A tyrosine on a helix, with a small glycine one turn away and strands alongside, marks this site on a SPOR domain-containing protein from Bacteroidota. The binder is a nanobody. Every structure and outcome here expresses a prediction model's view of the interface, and none comes from the laboratory.

Target sequence: MKIIQHALFSLFVVGACYAQQLPLATKDPLIYKGCVDSACALEISFASIGSGIDGTCYVKIEHYLQKKQLKYTAKSIGREGETRLCILQMPQSKKHKHQIIKDLRKILSQGQWVSMNVP

Starting nanobody: QVQLVETGGGLVQPGGSLKLSCAASGSVSSIFRMGWYRQAPGKQRELVATMLRTGATDSEDSVKGRFTISRDNAKNTVYLQMNSLKPEDTAVYYCNAFILGYESEDYWGQGTQVTVSS

Co-folded model of the target and the binder:
Amino acid sequence: MKIIQHALFSLFVVGACYAQQLPLATKDPLIYKGCVDSACALEISFASIGSGIDGTCYVKIEHYLQKKQLKYTAKSIGREGETRLCILQMPQSKKHKHQIIKDLRKILSQGQWVSMNVP
Amino acid sequence: QVQLVETGGGLVQPGGSLKLSCAASGSVSSIFRMGWYRQAPGKQRELVATMLRTGATDSEDSVKGRFTISRDNAKNTVYLQMNSLKPEDTAVYYCNAFILGYESEDYWGQGTQVTVSS
């Protein structure tokens, strides 16, 4: 288990948002509860596996999001192809939101070095 | 900037085959993912097949086993080989290129019509 170093980034506003980690390097995806960009309802992070990200997992996640018509953006977050997906909006129904998170967790459980941040 | 030129659409009988091509130019080394989408009249655009720069692919369940995405890196071209075509495959097919960055960008081709009819 690795302790994630976090950095306070507050140029004009006092306050910090910590990514709750642990464990990032597990064979099962970790569901973090913590800070998510205010524009995102949910974040999915793909870390480097040494030669880029887990591309098979990435295309399956993208396919799922598009099939469910969930709007999302993707950003590069590192030099080895590390990628963060920002799901912009989730259904207001608690039941539907839970089902989407469950489906995403199932796909992510088959990947390496992938995680999901839930606010 | 990326420009996409699609070719290969047309009219074909059920059970026939077509091969779509999408030639990319411009900042092609920056492309993270290319894909084929389709839109039938009155329906939303849907993913058909996608390919990452790494070679990882995925495709819509209804086309698995019938459609194959491939690429020729020397020509900066992705292909969609479409076999065993059905009337429900009738749509405008669009090529997409996605550039991953701090501000990611999507580029789209003009689309090519595929019509499957007896």

Numbering runs sequentially along each chain, not by an antibody scheme. At the start, the binder's CDR1 meets that tyrosine, target Tyr58, and nearby Glu62. CDR2 and several framework residues lie along the same helix, while CDR3 reaches the target's strands at Ala74 to Ser76 and Thr83. All replacements are in the binder, and each variant is compared with the parent sequence, the best design so far.

## Variant 1: Phe32 and Leu52

Isoleucine in place of Phe32 with tyrosine in place of Leu52 makes for a far worse predicted binder. Both original side chains rest on target Tyr58, and Leu52 also covers target Gly55 and Val59. The variant has no reliable modelled placement. Reshaping both partners of the tyrosine may spoil the fit, but their effects cannot be separated.

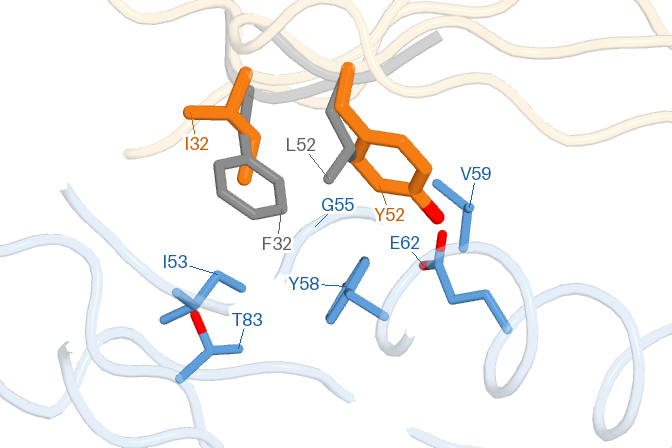
Isoleucine in place of Phe32 and tyrosine in place of Leu52 are laid onto the parent's pose, with old side chains gray, new ones orange and target residues, including Gly55, Tyr58 and Val59, blue. These views use one predicted model apiece and draw its polar contacts as dashes; some don't hold up in repeat predictions, and the text doesn't count them.

## Variant 2: Asp58

The binder with valine in place of Asp58 is predicted to underperform the parent sequence. The aspartate lies against target Val59 and His63 and hydrogen-bonds to the histidine. Valine's side chain cannot make that bond, a possible cost in this background, though its own contacts are uncertain.

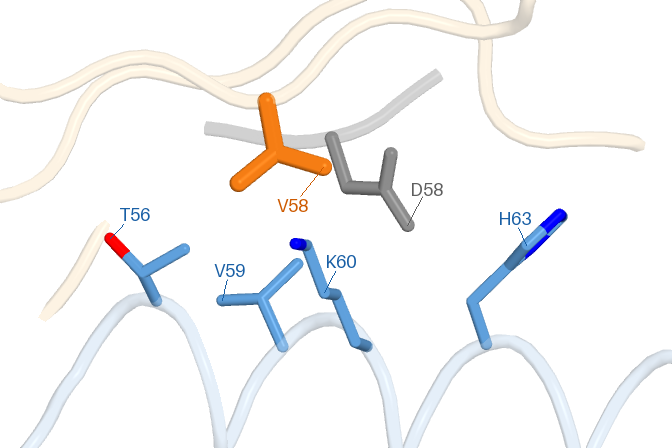
Valine in place of Asp58 is shown near target Thr56, Val59, Lys60 and His63.

## Variant 3: Phe32

With lysine in place of Phe32, binding is expected to be reduced. The phenylalanine ring leans on target Tyr58, and no dependable arrangement emerges with lysine. A flexible, charged chain is probably a poor substitute for an aromatic face.

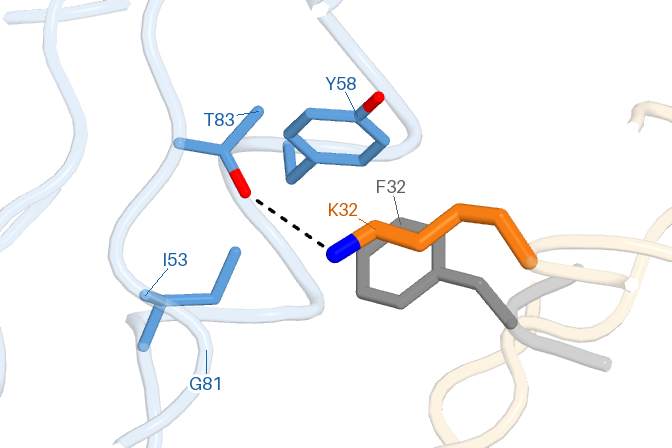
Lysine in place of Phe32 is shown with target Ile53, Tyr58 and Thr83.

## Variant 4: Arg53 and Ser59

With lysine in place of Arg53 and threonine in place of Ser59, the binder is predicted to rank above the parent sequence. Position 53 has no steady target contact before or after, and position 59 only grazes target His63 in both. Binder Glu60 gains packing against that histidine, but the contacts offer no clear explanation. Both replacements are carried forward.

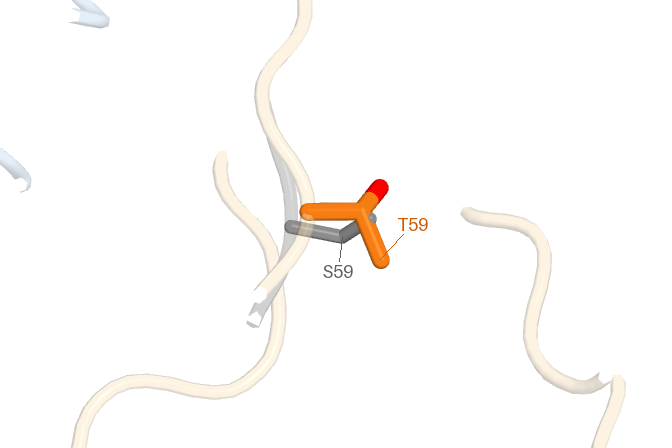
Threonine in place of Ser59 is shown with no target residue near enough to draw.

## Variant 5: Phe98 and Tyr102

Tryptophan in place of Phe98 with proline in place of Tyr102 makes for a much poorer modelled binder. Phe98 sits against target Ala74, and Tyr102 brushes target Lys75 and Ser76. The variant cannot be placed with confidence. The larger ring might crowd the strand, or proline might distort CDR3.

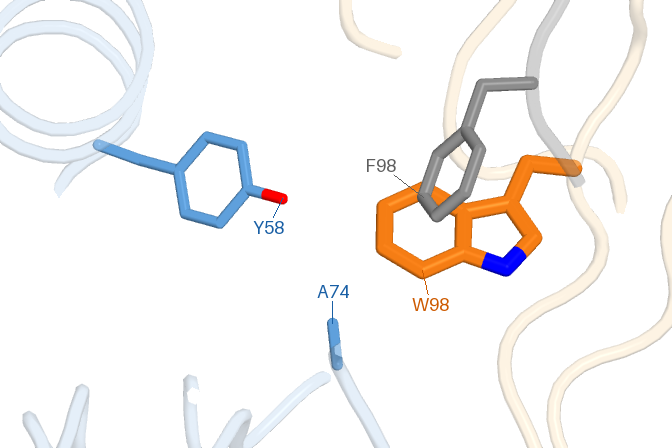
Tryptophan in place of Phe98 is shown beside target Tyr58 and Ala74.

## Variant 6: Thr57 and Ser104

The binder with methionine in place of both Thr57 and Ser104 falls short of the parent sequence in the prediction. Position 57 still only skims target Val59. Met104 rests on target Thr73 and Ala74 but gives up serine's hydrogen bond to the Ala74 backbone, and binder Asp58 loses its packing against target His63. The added nonpolar contact may not repay those losses.

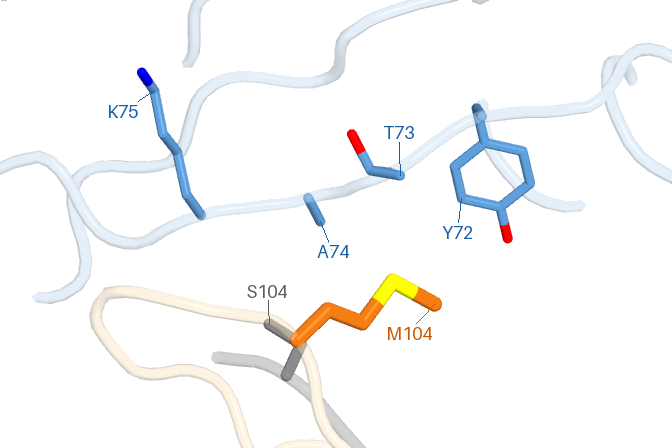
Methionine in place of Ser104 is shown along target Tyr72 to Lys75.

## Variant 7: Phe32 and Thr59

With leucine in place of Phe32 and alanine in place of Thr59, predicted binding is greatly reduced. No trustworthy complex results. Because Thr59 hardly reaches target His63, losing the ring against target Tyr58 seems the likelier cause, although the pair does not isolate it.

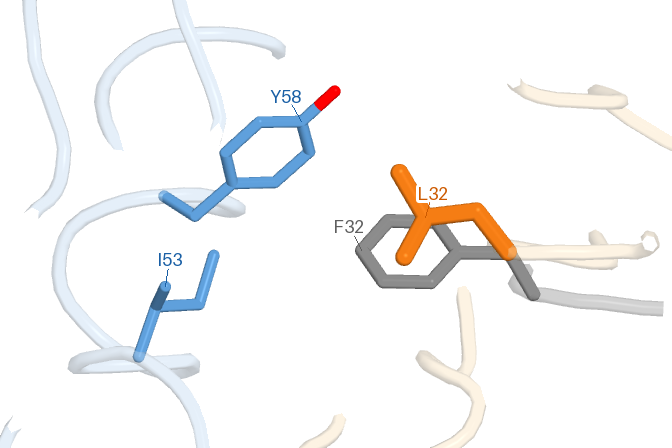
Leucine in place of Phe32 is shown near target Ile53 and Tyr58.

## Variant 8: Leu52 and Phe98

With phenylalanine in place of Leu52 and leucine in place of Phe98, the binder is expected to rank far below the parent sequence. The old residues cover target Gly55, Tyr58 and Val59 on the helix and Ala74 on the strand; the new contacts are unresolved. A rigid ring at 52 may be too bulky for the helix surface, but either replacement could contribute.

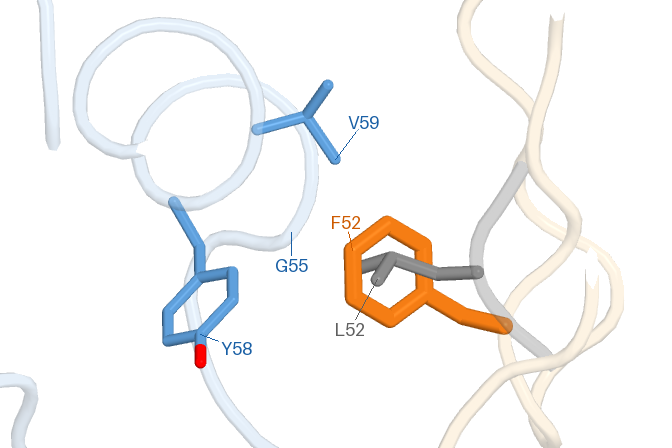
Phenylalanine in place of Leu52 is shown with target Gly55, Tyr58 and Val59.

## Variant 9: Asp58

Valine in place of Asp58, now on the parent carrying Lys53 and Thr59, again makes for a worse predicted binder. The complex is once more uncertain. Those two neighboring replacements apparently do not make up for removing the aspartate, with its hydrogen bond to target His63.

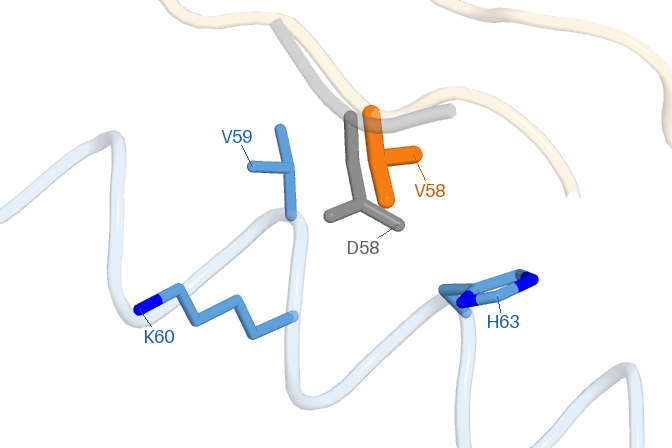
Valine in place of Asp58 is shown beside target Val59, Lys60 and His63.

## Variant 10: Arg33, Leu52 and Asp58

The binder with phenylalanine in place of Arg33, valine in place of Leu52 and leucine in place of Asp58 is computed to trail the parent sequence badly. The replacements remove the groups that form a salt bridge to target Glu62 and a hydrogen bond to target His63, and shorten the side chain over target Gly55. No reliable pose shows which change matters most.

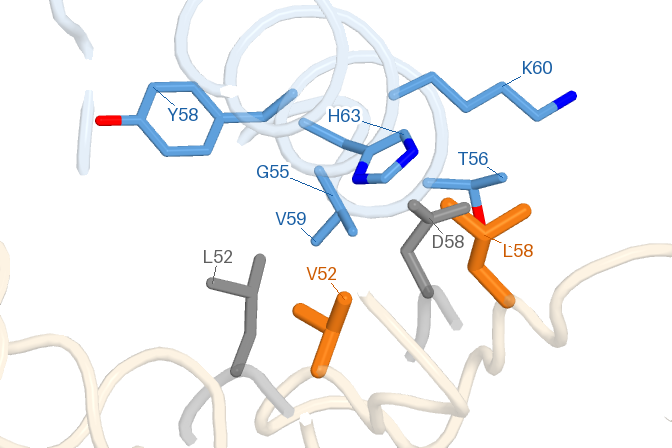
Leucine in place of Asp58 and valine in place of Leu52 are shown with target Gly55, Tyr58, Val59 and His63.

## Variant 11: Leu52, Thr59 and Leu100

With isoleucine in place of Leu52, lysine in place of Thr59 and phenylalanine in place of Leu100, modelled binding falls sharply. In the parent, Leu52 fits against the helix, Thr59 is peripheral, and Leu100 lies across target Ala74, Lys75, Ser76 and Thr83. The variant's placement is doubtful. Altered shape at either leucine could be responsible, as could the added charge.

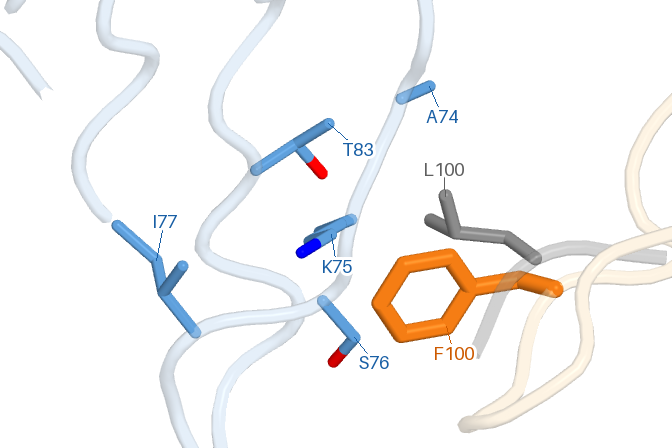
Phenylalanine in place of Leu100 is laid onto the parent's pose near target Ala74 to Ile77 and Thr83.

## Variant 12: Leu100

With glutamine in place of Leu100, the binder is predicted to rank far beneath the parent sequence. Leucine's packing on the target strands gives way to an unsettled complex. Glutamine is of roughly similar size but polar, which suggests that the patch around target Ala74 and Thr83 prefers a hydrocarbon side chain.

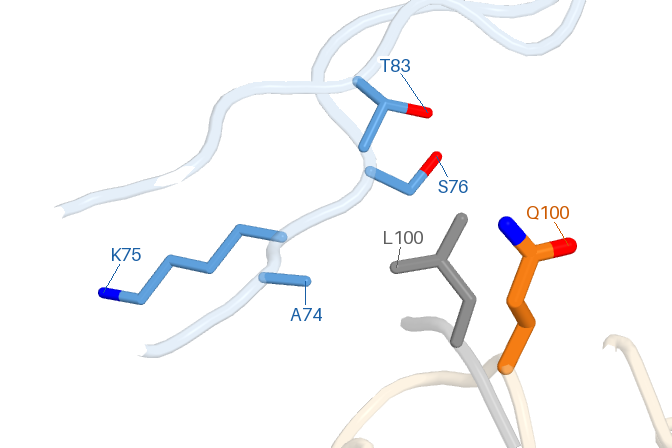
Glutamine in place of Leu100 is laid onto the parent's pose beside target Ala74, Lys75, Ser76 and Thr83.

## Variant 13: Leu52

Arginine in place of Leu52 makes for a far weaker binder in the prediction. No convincing pose remains. Target Gly55, Tyr58 and Val59 offer leucine a largely nonpolar surface, where arginine's length and charge are probably hard to accommodate.

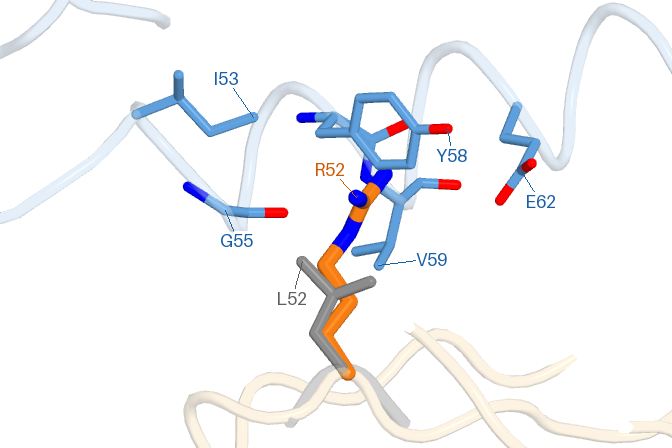
Arginine in place of Leu52 is laid onto the parent's pose near target Gly55, Tyr58, Val59 and Glu62.

## Variant 14: Asp58 and Leu100

The binder with glutamate in place of Asp58 and arginine in place of Leu100 is expected to underperform the parent sequence. Glu58 keeps the aspartate's contacts and also reaches target Lys60. Arg100 still rests on target Ala74 but trades leucine's other packing for hydrogen bonds to target Thr83 and the Gly81 backbone.

Elsewhere, binder Gly101 gains a backbone hydrogen bond to target Ala74, binder Ser104 meets target Thr73, and binder Glu60 loses its packing against target His63. The new bonds may fail to repay the cost of taking polar groups out of water.

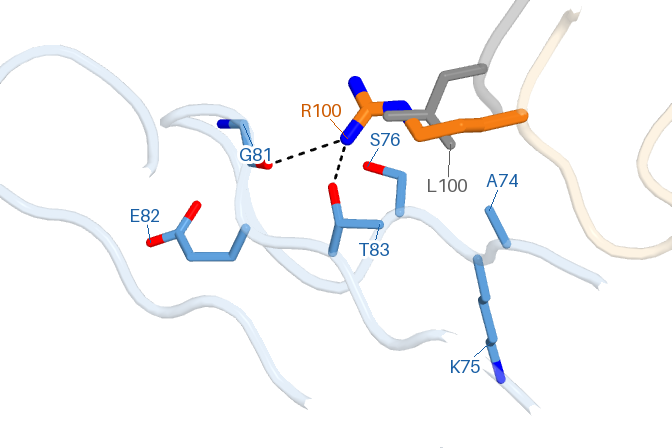
Arginine in place of Leu100 is shown with target Ala74 to Ser76 and Gly81 to Thr83.

## Variant 15: Asp58 and Gly101

With tryptophan in place of Asp58 and proline in place of Gly101, computed binding is much reduced. Gly101 makes a backbone-to-backbone hydrogen bond with target Ser76. Proline, which lacks an amide hydrogen and restricts the chain, could disrupt this pairing, while tryptophan could crowd target Val59 and His63. The structure is too uncertain to decide.

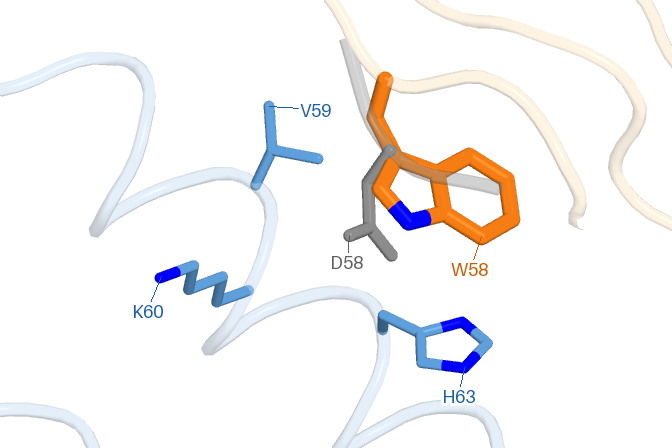
Tryptophan in place of Asp58 is shown near target Val59, Lys60 and His63.

## Variant 16: Arg33, Asp58 and Phe98

With tyrosine in place of Arg33 and threonine in place of both Asp58 and Phe98, the binder's predicted rank lies far below that of the parent sequence. The old residues meet target Glu62, Val59, His63 and Ala74, and the new ones cannot be located reliably. As in variant 10, losing the salt bridge is a plausible cause that is not tested alone.

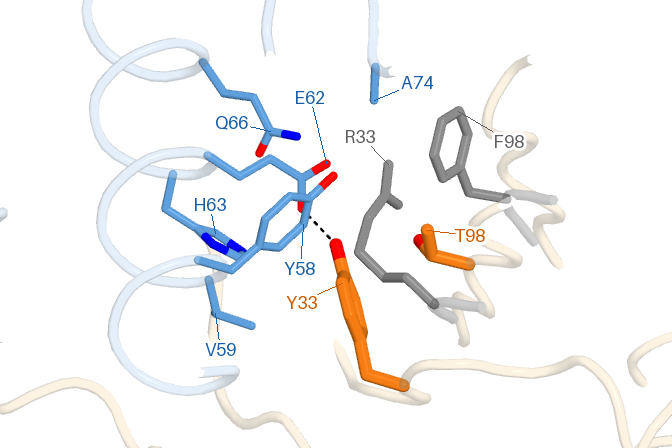
Tyrosine in place of Arg33 and threonine in place of Phe98 are shown with target Tyr58, Glu62, Gln66 and Ala74.

## Variant 17: Phe32, Asp58 and Tyr102

Lysine in place of Phe32, tyrosine in place of Asp58 and valine in place of Tyr102 make for a far worse modelled binder. No clear pose emerges. The drop exceeds that of lysine alone on the earlier parent, so changes beside target His63 or the strand may compound the loss of the ring on target Tyr58.

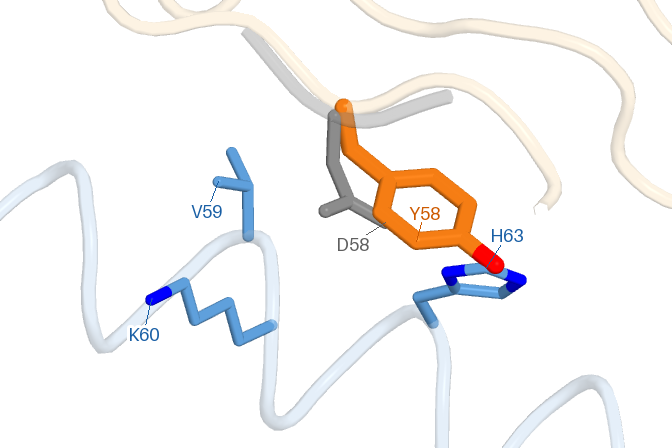
Tyrosine in place of Asp58 is laid onto the parent's pose beside target Val59, Lys60 and His63.

## Variant 18: Thr57

The binder with serine in place of Thr57 is predicted to outbind the parent sequence. Either residue only brushes target Val59. Binder Tyr102 now settles against target Lys75, while binder Glu60 loses its packing against target His63. Removing a methyl group may let CDR2 adjust, but the local contacts do not explain the gain. Ser57 is carried forward.

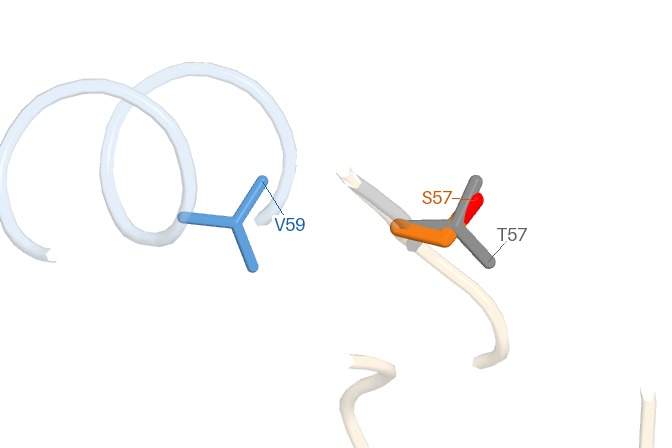
Serine in place of Thr57 is shown near target Val59.

## Variant 19: Thr54, Asp58 and Phe98

With aspartate in place of Thr54, valine in place of Asp58 and leucine in place of Phe98, binding is expected to be enhanced. Position 54, previously without steady contact, now grazes target Ile53 and Gly55. Val58 keeps the packing against target Val59 and His63 without the hydrogen bond. Leu98 exchanges firm contact with target Ala74 for light touches on target Tyr58, Glu62 and Ala74, and binder Leu100 loses its packing against target Ser76.

These contacts do not account for the improvement. Valine alone loses twice, so its effect seems to depend on the surrounding sequence. All three replacements are kept, and none can take sole credit.

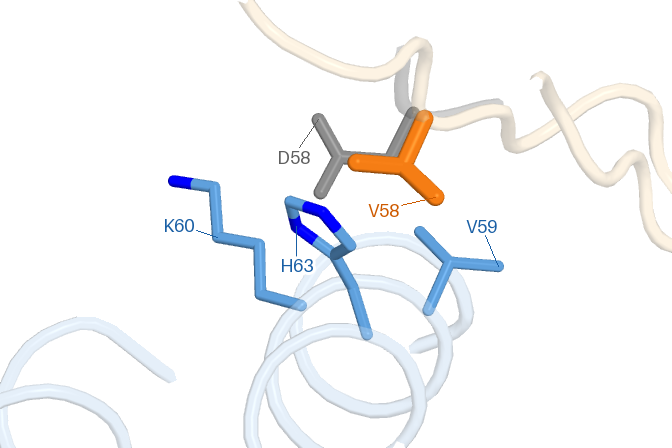
Valine in place of Asp58 is shown with target Val59, Lys60 and His63.

## The resulting design

Variant 19 is the best overall, with a confidently modelled interface and predicted binding far better than the start. It carries Lys53, Asp54, Ser57, Val58, Thr59 and Leu98.

Final sequence: QVQLVETGGGLVQPGGSLKLSCAASGSVSSIFRMGWYRQAPGKQRELVATMLKDGASVTEDSVKGRFTISRDNAKNTVYLQMNSLKPEDTAVYYCNALILGYESEDYWGQGTQVTVSS

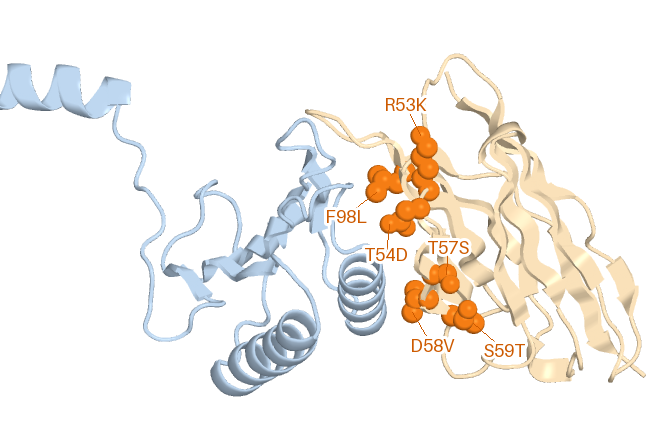
The whole final complex is shown with the target pale blue, the binder pale orange and side chains that differ from the start as orange spheres.

On the target helix, the predictions favor an aromatic ring at binder position 32 against target Tyr58, and leucine at 52 over target Gly55, Tyr58 and Val59. Binder Arg33 supplies a positive partner for target Glu62, though its value is never isolated. Small Ala56 of the binder covers target Gly55. From the framework, Tyr37, Gln44 and Glu60 hydrogen-bond to target Gln66, Gln69 and His63 respectively, and Leu47 lies against target His63 and Gln66.

On the strands, the favored binder has nonpolar Leu100 against target Ala74 and Thr83, with Gly101 and Ser104 hydrogen-bonded to the backbone of target Ser76 and Ala74.

The predictions argue against a positive charge at binder positions 32 or 52 and a polar side chain at 100. Less directly, they disfavor proline at 101 or 102 and large rings at 52 or 58. Position 58 takes aspartate, or valine in the final combination. The favored changes are modest ones, mostly at lightly contacting CDR2 positions, that leave the central packing intact.